Designing an antibody against a Lentzea DUF3558 protein

The surface this antibody covers, on a DUF3558 domain-containing protein from Lentzea, is a face of beta strands bordered by loops and helical segments. It mixes nonpolar and charged side chains. The binder is an Fv, the paired variable domains of a heavy and a light chain.

Target sequence: MSHTSRMYTRLGAVALLFALTACSTPAPPPVPAPAPKLRDLATVDACTLLAEPDFATPFTKAPEPLNEPLSCRWTIEAQSVWMSIENESLEQAKLRVRDGSELTVESRKAWWGVTNDRSSVPQTSLGVVVTELAADRVLVMTAERTPPRYDIGMVARTRSVAVVQRLFS

Starting antibody: VH: QVQLKESGPGILQPSQTLSLTCSFSGFSSSSSRIDSSWIRQPSGKGLEWLAHIKFLDRKLYNPSLKSRLKISKDTSNNQVFLKITSVDTADTATYYCVQEGGRYWGQGTSVTVSS VL: DIVLTQSPGSLAVSLGQRATISCRASESYKNGLKKAIHWYQQKPGQPPKLLIYRISKRASGIPDRFSGSGSRTDFTLTINPVEADDVATYYCQQSAQSSRTFGAGTKLEIK

Computed backbone of the complex, before any changes:
């Protein structure tokens, strides 16, 4: 059984009339969004900057505000997270983070390190991220866990991202 | 339960070095994270901040006294220390250990610099 | 250093009345957290106790008859109503700079 294709040549199309395609003008470039600004720190309640969804686990106790500097402590079982805002430059603060490395947090300069505090009983691991908020302002975010965990630096980093997002609008 | 206790020499003579110790317990966080300060009060007078030691050993001093002050801590023993060099009678006061920015205060230790 | 000027130096207030204590800070907050003013209560023979931090936030366990307010350089501690247990000296403190300073204190007495 063979299929023979027969070619019908019909030029009934006067439709070789010129098809004109309209040129579309490109959309104007988007207007740049205003640069985010640091919130007025005098109105900030540090203990509102992280909530239970940020940890995916209920707090073991209510967030604990501290009065100096602007600070809070959140506790989840064997882990706690601390924030404070310090009146110093990033260059000053990073000198105290042993074996630290550069980091970027929400496009801001930061410095991070991990330490184990062997002076505590039981032993504790600490993750520290210091993020520049302004020339004379830094966010210090720490996470600690007893017993130690290898991922404690990532806990501090992830909370720094959340807090920085909420400090700038 | 948080507890703070200051200890010191009670009495010393001019030109000596005053050494103070704060022993603390009952905090849920590691001692390396506990922020500590020293505040003094002469009898019948107001409060004077002396020094502060913060996380990562950030040390802050009263500028008028800075050359005479040294703050330090021993996290393995839950202790904070203050030294004041070259004391005179103006250093007679009750000395308080203060934790977490003023949230917790010790009972104070009395220091008299006798002439 | 930031100078804190408290007024009055002492006051006598009847039970159930309002007490108002003022703290004025110098204007030089160029590098600090503005409005970092705290209030302490000190009863005779006791260490100070934190009442109010960050201008207006009550410390844990502090009853709501203690309140703080203020802006710029003028800050106020209000006790309303005054109770007998409130006889004490009250201090303001600033933490807006690296150095810390206290006001000279305000002694509250019951009429």
């Amino acid at each position: 059984m063979s299929h023979t294709s027969r070619m019908y040549t019909r030029l009934g199309a006067v439709a070789l009339l010129f098809a004109l395609t309209a040129c579309s003008t490109p959309a104007p470039p988007p207007v740049p969004a205003p640069a985010p600004k640091l919130r007025d720190l005098a109105t900030v309640d540090a203990c509102t900057l992280l909530a239970e969804p940020d940890f995916a686990t209920p707090f073991t106790k209510a967030p604990e505000p501290l009065n100096e500097p602007l600070s809070c402590r959140w506790t989840i079982e064997a882990q706690s997270v601390w924030m404070s805002i310090e009146n110093e430059s990033l260059e000053q603060a990073k000198l105290r983070v042993r074996d630290g490395s550069e980091l970027t947090v929400e496009s801001r300069k930061a410095w991070w390190g991990v330490t184990n505090d062997r002076s505590s009983v039981p032993q504790t691991s600490l993750g520290v991220v210091v993020t520049e908020l302004a020339a004379d302002r830094v966010l210090v975010m720490t996470a600690e866990r007893t017993p130690p965990r290898y991922d404690i630096g990532m806990v501090a980093r992830t909370r720094s991202v959340a807090v920085v997002q909420r400090l700038f609008s | 339960q948080v507890q703070l206790k200051e200890s010191g020499p009670g009495i010393l003579q001019p030109s000596q070095t005053l050494s103070l110790t704060c022993s603390f317990s009952g905090f849920s966080s590691s001692s390396s994270r506990i922020d500590s300060s020293w505040i003094r009060q002469p009898s019948g007078k107001g409060l004077e901040w002396l020094a502060h030691i913060k996380f990562l050993d950030r040390k802050l001093y009263n500028p008028s006294l800075k050359s005479r002050l040294k703050i330090s801590k021993d996290t393995s023993n839950n202790q904070v220390f203050l030294k004041i060099t070259s004391v005179d009678t103006a250093d007679t006061a009750t000395y308080y250990c203060v934790q977490e920015g003023g949230r917790y205060w010790g009972q104070g230790t009395s220091v008299t610099v006798s002439s | 250093d930031i100078v804190l000027t408290q007024s009055p130096g002492s006051l006598a207030v009847s039970l159930g009345q309002r007490a108002t204590i003022s703290c004025r800070a110098s204007e030089s907050y160029k590098n600090g957290l503005k409005k970092a003013i705290h209030w302490y209560q000190q009863k005779p023979g006791q260490p100070p106790k934190l009442l109010i931090y960050r201008i207006s936030k009550r410390a844990s366990g502090i009853p709501d008859r203690f309140s703080g307010s203020g802006s710029r350089t003028d800050f106020t501690l209000t006790i309303n109503p005054v109770e007998a247990d409130d006889v004490a000296t009250y201090y303001c403190q600033q933490s807006a700079q690296s150095s810390r300073t206290f006001g000279a204190g305000t002694k509250l007495e019951i009429k």

All structures and binding outcomes here are computational estimates, and none has been measured. Numbering is sequential along each chain. Antibody residues are marked heavy-chain or light-chain, and unmarked numbered residues belong to the target. Each candidate is built on and compared with the current lead, initially the starting antibody.

Heavy-chain S29 hydrogen-bonds to E144, while heavy-chain R33, also in CDR-H1, rests against W82 and hydrogen-bonds to T142. Is heavy-chain S29→M/R33→N a tighter or a looser binder?

Prediction: Neither; affinity is about the same, and the lead stays. The asparagine still meets W82, as heavy-chain F55 now does, but the methionine finds no lasting partner. The lost hydrogen bonds may be worth little, or the added packing may offset them.

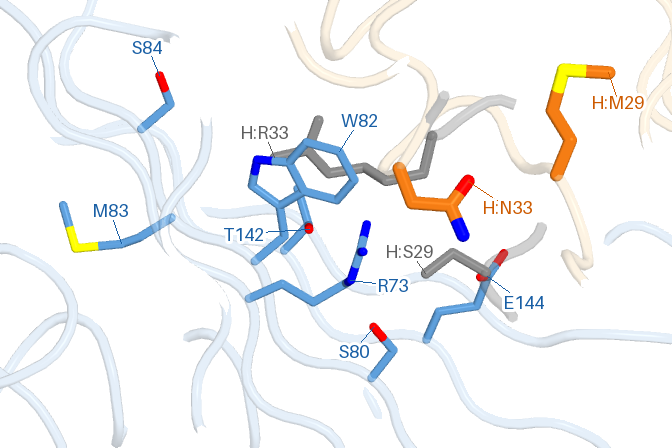
Heavy-chain S29→M/R33→N near W82, T142 and E144, with old side chains gray, new ones orange and target residues blue. Here and below, any dashes link polar atoms that lie close in one sampled model; the discussion ignores those that don't recur across predictions.

Heavy-chain K54 in CDR-H2 forms a salt bridge with E86, and light-chain R54 in CDR-L2 grazes V44, N67 and L70. Would heavy-chain K54→R/light-chain R54→M make the binder better?

Prediction: Probably, yes, and it becomes the current lead. The antibody shifts, and the new arginine bridges both E68 and E86, while the methionine has no steady contact. Arginine's broad charged group may suit this acidic pair, though either mutation could be responsible.

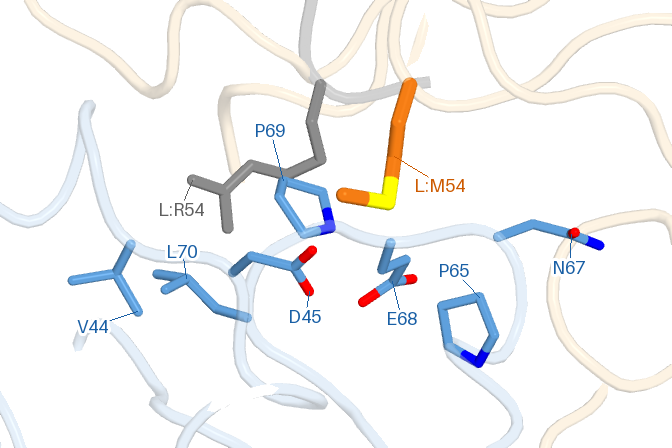
Light-chain R54→M beside V44, N67 and L70.

Heavy-chain F55 in CDR-H2 now lies against W82, and light-chain K34 in CDR-L1 against A42. Is heavy-chain F55→L/light-chain K34→P a stronger binder?

Prediction: Yes, stronger, and both mutations carry forward. The leucine nestles among the strand residues W82, M83, V140 and T142, and the proline meets L41, P69 and L70. Both compact, nonpolar side chains seem to fit their patches more fully, so the gain may come from either or both.

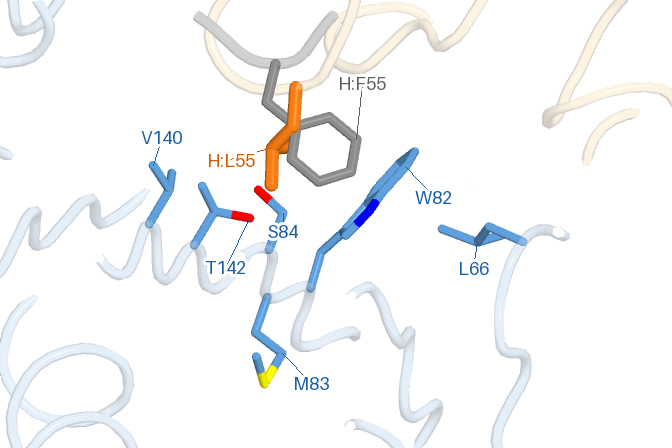
Heavy-chain F55→L among W82, M83, V140 and T142.

Heavy-chain R103 in CDR-H3 pairs with E64 but sits near the positive R73. Light-chain G32 skims D40, L41, A42 and R137. Does heavy-chain R103→K/light-chain G32→A bind more tightly or more loosely?

Prediction: Neither; it roughly matches the current lead, which is kept. The lysine only brushes E64 and N67, and the alanine R137. Losing the salt bridge may be balanced by less repulsion from R73.

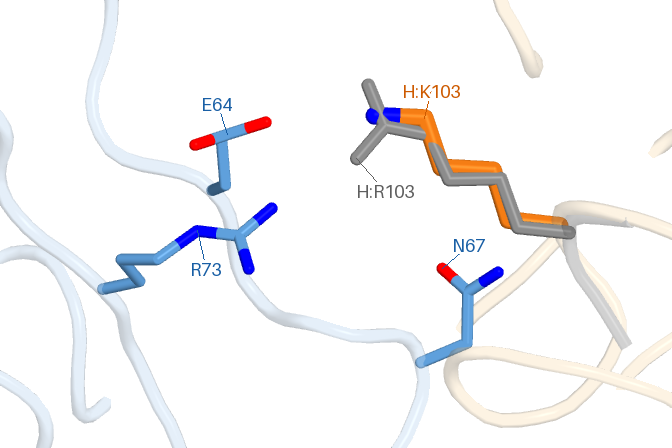
Heavy-chain R103→K with E64, N67 and R73.

In CDR-H2, heavy-chain L56 presses against R96, V128 and V140, and its backbone hydrogen-bonds to R96. Heavy-chain D57 hardly reaches R96. Would heavy-chain L56→Q/D57→L improve the binder?

Prediction: Probably not; it looks far worse. No reliable binding arrangement emerges, so the new contacts are unknown. A polar amide plausibly suits the two valines poorly, but removing the aspartate could also matter.

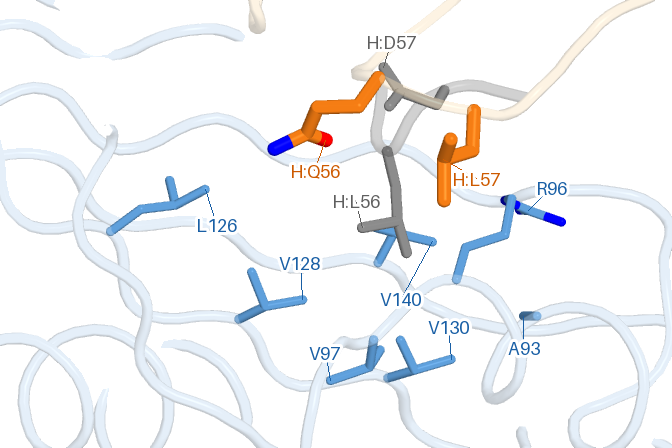
Heavy-chain L56→Q/D57→L laid onto the earlier design's pose, near R96, V128 and V140.

Heavy-chain S32 in CDR-H1 hydrogen-bonds to E144, while light-chain N31 in CDR-L1 has no regular target partner. Does heavy-chain S32→A/light-chain N31→D bind more strongly?

Prediction: Yes, and it takes over as the current lead. The alanine rests on S119, and the aspartate's backbone hydrogen-bonds to R137. Elsewhere, heavy-chain K73 gains a salt bridge with D117, and light-chain Q97 engages E86 and N87. The benefit may be indirect, with the antibody settling better at several places, and neither mutation can be singled out.

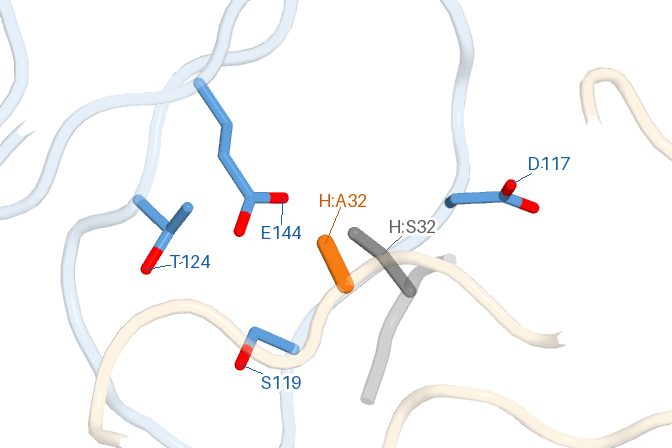
Heavy-chain S32→A near D117, S119 and E144.

Heavy-chain R33 now bridges to E144 and lies against W82 and the like-charged R73. Heavy-chain L55 covers W82, M83, S84, V140 and T142. Is heavy-chain R33→P/L55→F tighter or looser than the current lead?

Prediction: Looser. The proline keeps only W82, and the phenylalanine meets L66, W82 and S84. Heavy-chain G101 also loses its hydrogen bond to N67. Both the missing salt bridge and the altered strand packing could contribute.

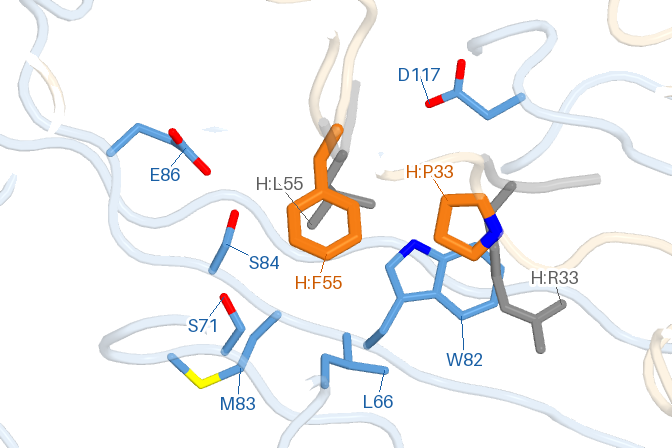
Heavy-chain R33→P/L55→F with L66, W82 and S84.

Light-chain P34 sits against L41, A42, P69 and L70, and light-chain M54 has come to lie along N67, E68 and P69. Would light-chain P34→I/M54→K make a better binder?

Prediction: Probably not; it looks much worse. The isoleucine holds no stable contact, and the lysine merely skirts the loop, forming no salt bridge with E68. The likely cost is the packing around P69, to which both old residues contributed.

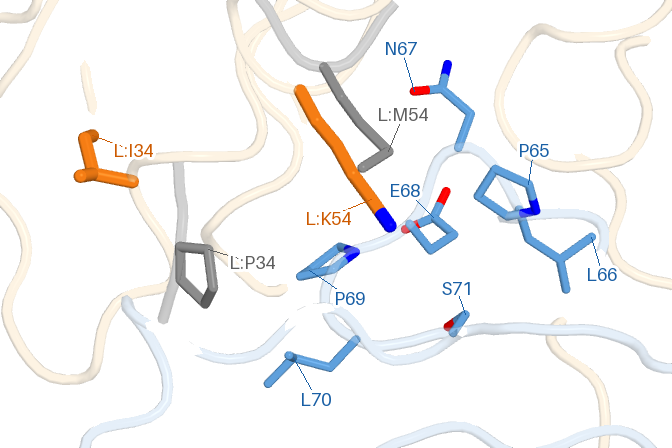
Light-chain P34→I/M54→K beside the target stretch from P65 to S71.

Light-chain H38 touches N67 and hydrogen-bonds to its backbone. In CDR-L3, light-chain Q97 rests on E86 and N87 and hydrogen-bonds to the backbones of I85 and N87. Is light-chain H38→T/Q97→K a stronger binder?

Prediction: No, it's weaker. The threonine scarcely reaches N67, and the lysine only grazes N87. Threonine is probably too short, and lysine lacks the amide that lets glutamine both donate and accept hydrogen bonds.

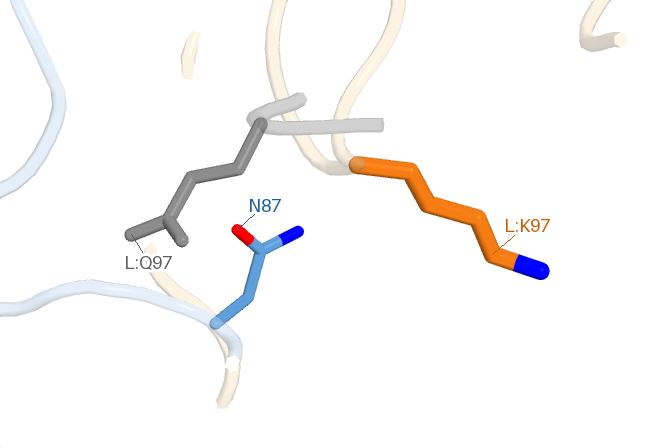
Light-chain Q97→K near N87, with the old binder laid onto the new pose.

With heavy-chain L55 on the strand patch around W82 and light-chain M54 along N67 to P69, does heavy-chain L55→F/light-chain M54→R tighten or loosen binding?

Prediction: It loosens it greatly. Both mutations restore starting residues, but here the phenylalanine makes only glancing contact with V140, and the arginine with D45 and L70. Giving up close packing at two separate sites may explain the size of the drop.

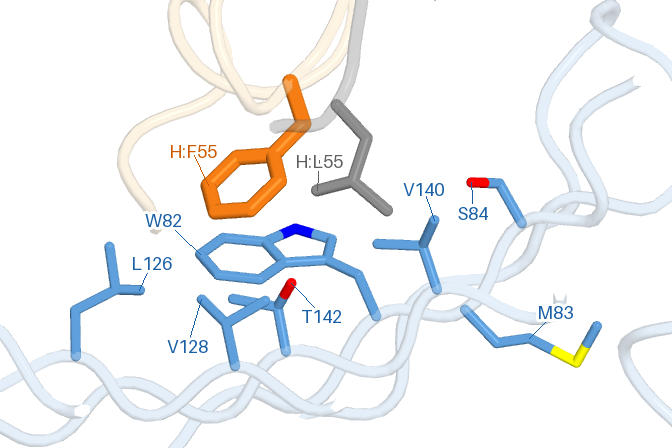
Heavy-chain L55→F with W82, V140 and T142.

Heavy-chain S29 now touches V121. Heavy-chain R58 in CDR-H2 forms salt bridges with E86 and E88, hydrogen-bonds to N87 and lies against R96 despite their shared charge. Would heavy-chain S29→T/R58→F be an improvement?

Prediction: Probably not; it looks far worse, and the antibody cannot be placed with confidence. A phenyl ring cannot replace arginine's charge or hydrogen bonds, a plausible cause, although the threonine's share is unknown.

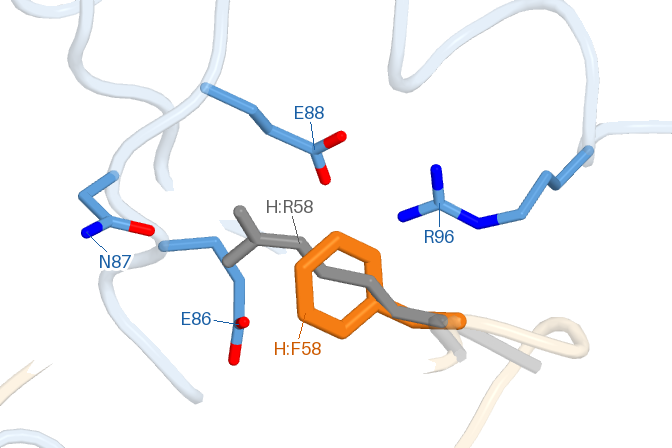
Heavy-chain R58→F laid onto the earlier design's pose, beside E86, N87, E88 and R96.

Heavy-chain R54 pairs with E68 and E86, next to heavy-chain L55 on its strand patch. Is heavy-chain R54→K/L55→F a stronger binder?

Prediction: No, weaker. The lysine keeps both salt bridges, while the phenylalanine retains W82, V140 and T142 but loses M83 and S84. Heavy-chain R58 also gives up some contact with N87. This suggests a problem of shape more than charge, arising from either mutation.

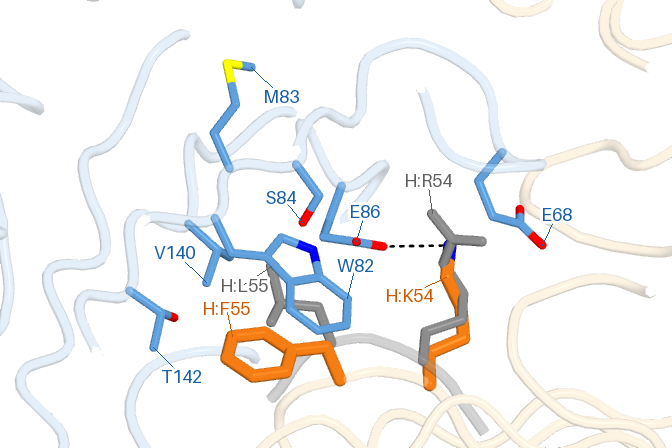
Heavy-chain R54→K/L55→F near E68, W82, E86 and V140.

The backbone of heavy-chain G101 in CDR-H3 hydrogen-bonds to N67, and light-chain Y29 makes no sustained target contact. Is heavy-chain G101→N/light-chain Y29→D a tighter or a looser binder?

Prediction: Neither; affinity is similar, so the current lead stands. The asparagine hydrogen-bonds to E68 and the backbone of L66, and the aspartate remains unengaged. New polar contacts must repay the cost of displacing water, which may leave little net gain.

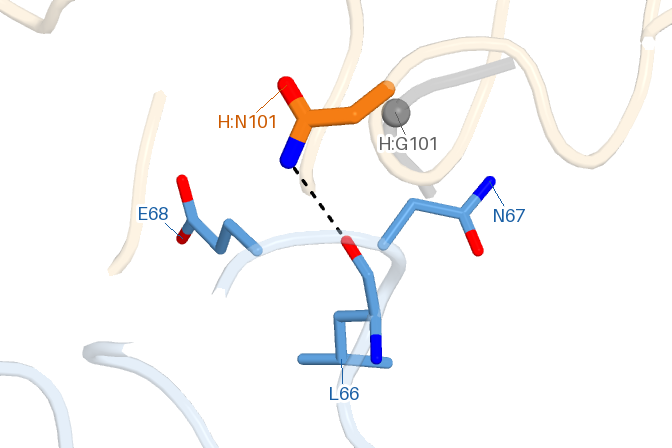
Heavy-chain G101→N alongside L66, N67 and E68.

Heavy-chain S29 rests on V121, and heavy-chain R58 engages E86, N87, E88 and R96. Would heavy-chain S29→G/R58→T make the binder better?

Prediction: Probably not; it looks much worse. The threonine touches E86 and hydrogen-bonds to R96, but the salt bridges are gone and the glycine has no steady partner. The antibody shifts, losing some packing at W82, M83 and V140. The arginine may help anchor the whole pose, though glycine could also make CDR-H1 too flexible.

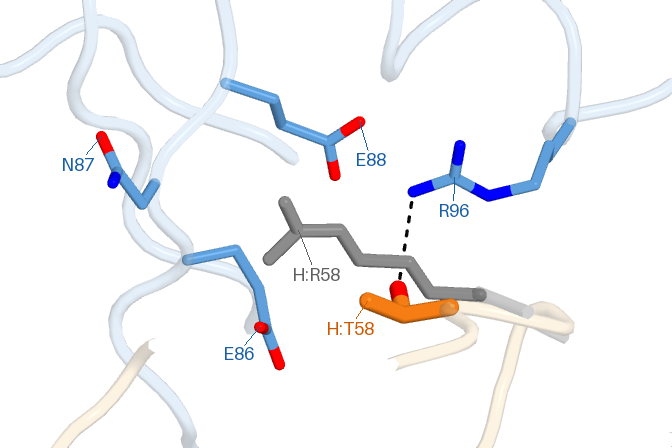
Heavy-chain R58→T with E86, N87, E88 and R96.

Heavy-chain L56 fits against R96, V97, V128 and V140, and light-chain P34 against L41, A42, P69 and L70. Does heavy-chain L56→I/light-chain P34→V bind more strongly?

Prediction: No, more weakly. The isoleucine preserves most of leucine's contacts but misses V97, while the valine makes no lasting contact. Nonpolar character alone seems insufficient, and proline's ring may hold CDR-L1 in a shape that reaches the target.

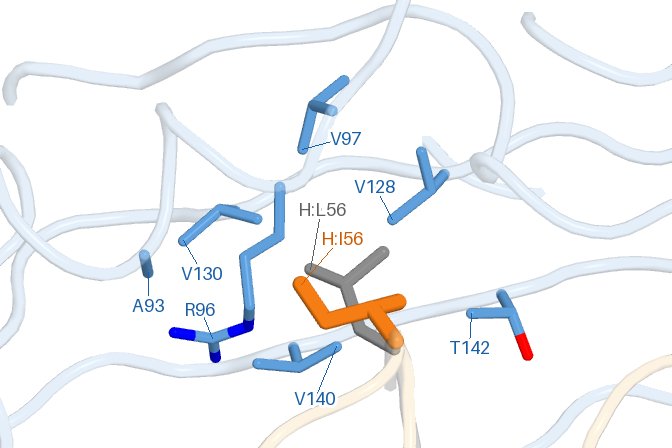
Heavy-chain L56→I among R96, V97, V128 and V140.

Light-chain P34 occupies its patch by L41 and P69, and light-chain R100 in CDR-L3 forms a salt bridge with E68. Is light-chain P34→T/R100→K tighter or looser than the current lead?

Prediction: Looser. The lysine maintains the bridge, whereas the threonine only brushes A42. Lost proline packing is the more visible explanation, although the two effects are not separated.

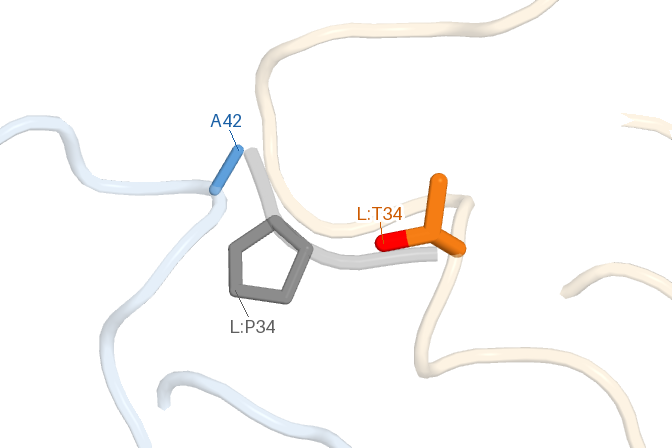
Light-chain P34→T near A42, with the old binder laid onto the new pose.

Heavy-chain L55 spans W82, M83, S84, V140 and T142, and light-chain Y53, a framework residue, leans on P65 and N67. Would heavy-chain L55→V/light-chain Y53→V improve binding?

Prediction: Probably not; it looks worse. The heavy-chain valine only skims the strands, and the light-chain valine keeps N67 but loses P65. Both are probably too short to fill the vacated space.

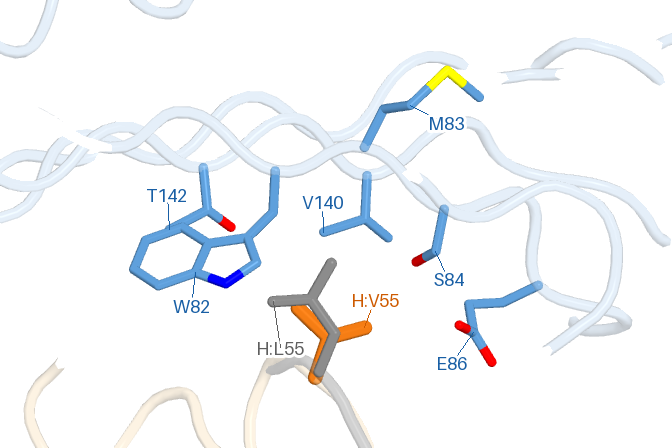
Heavy-chain L55→V with W82, S84, V140 and T142.

The best design overall is the sixth candidate, predicted to bind far better than the starting antibody. It carries heavy-chain S32→A/K54→R/F55→L and light-chain N31→D/K34→P/R54→M.

Final antibody: VH: QVQLKESGPGILQPSQTLSLTCSFSGFSSSSARIDSSWIRQPSGKGLEWLAHIRLLDRKLYNPSLKSRLKISKDTSNNQVFLKITSVDTADTATYYCVQEGGRYWGQGTSVTVSS VL: DIVLTQSPGSLAVSLGQRATISCRASESYKDGLPKAIHWYQQKPGQPPKLLIYMISKRASGIPDRFSGSGSRTDFTLTINPVEADDVATYYCQQSAQSSRTFGAGTKLEIK

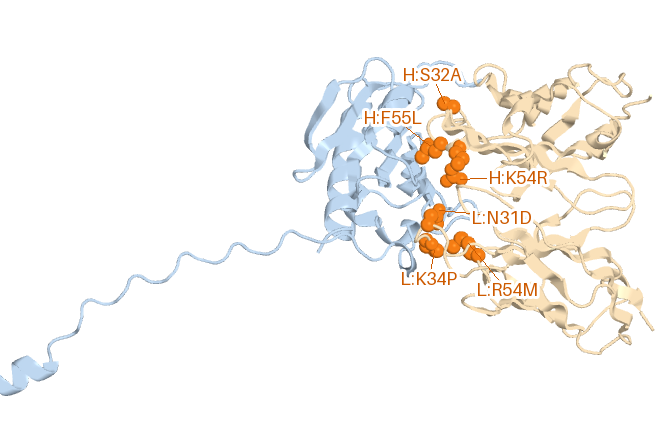
The whole final complex, with the target pale blue, the binder pale orange and side chains that differ from the start as orange spheres.

Because the mutations come in pairs, preferences at single positions remain inferences. The predictions favor a CDR-H2 that combines positive charge with closely fitted nonpolar side chains. Heavy-chain R54 and R58 serve the acidic group of E68, E86 and E88, while heavy-chain L55 covers the strands around W82 and heavy-chain L56 meets the neighboring valines.

On the light chain, they favor proline at position 34 and methionine at 54 for packing around P69. Light-chain H38 and Q97 supply hydrogen bonds to the target's backbone, light-chain Y53 reaches P65, and a positive side chain at light-chain position 100 pairs with E68.

The predictions argue against phenylalanine or valine at heavy-chain position 55, against replacing heavy-chain L56 or R58, and against beta-branched residues at light-chain position 34 or positive ones at light-chain position 54. Extra hydrogen bonds do not necessarily help. The favored designs keep their salt bridges to the acidic group while matching the shape of each nonpolar patch.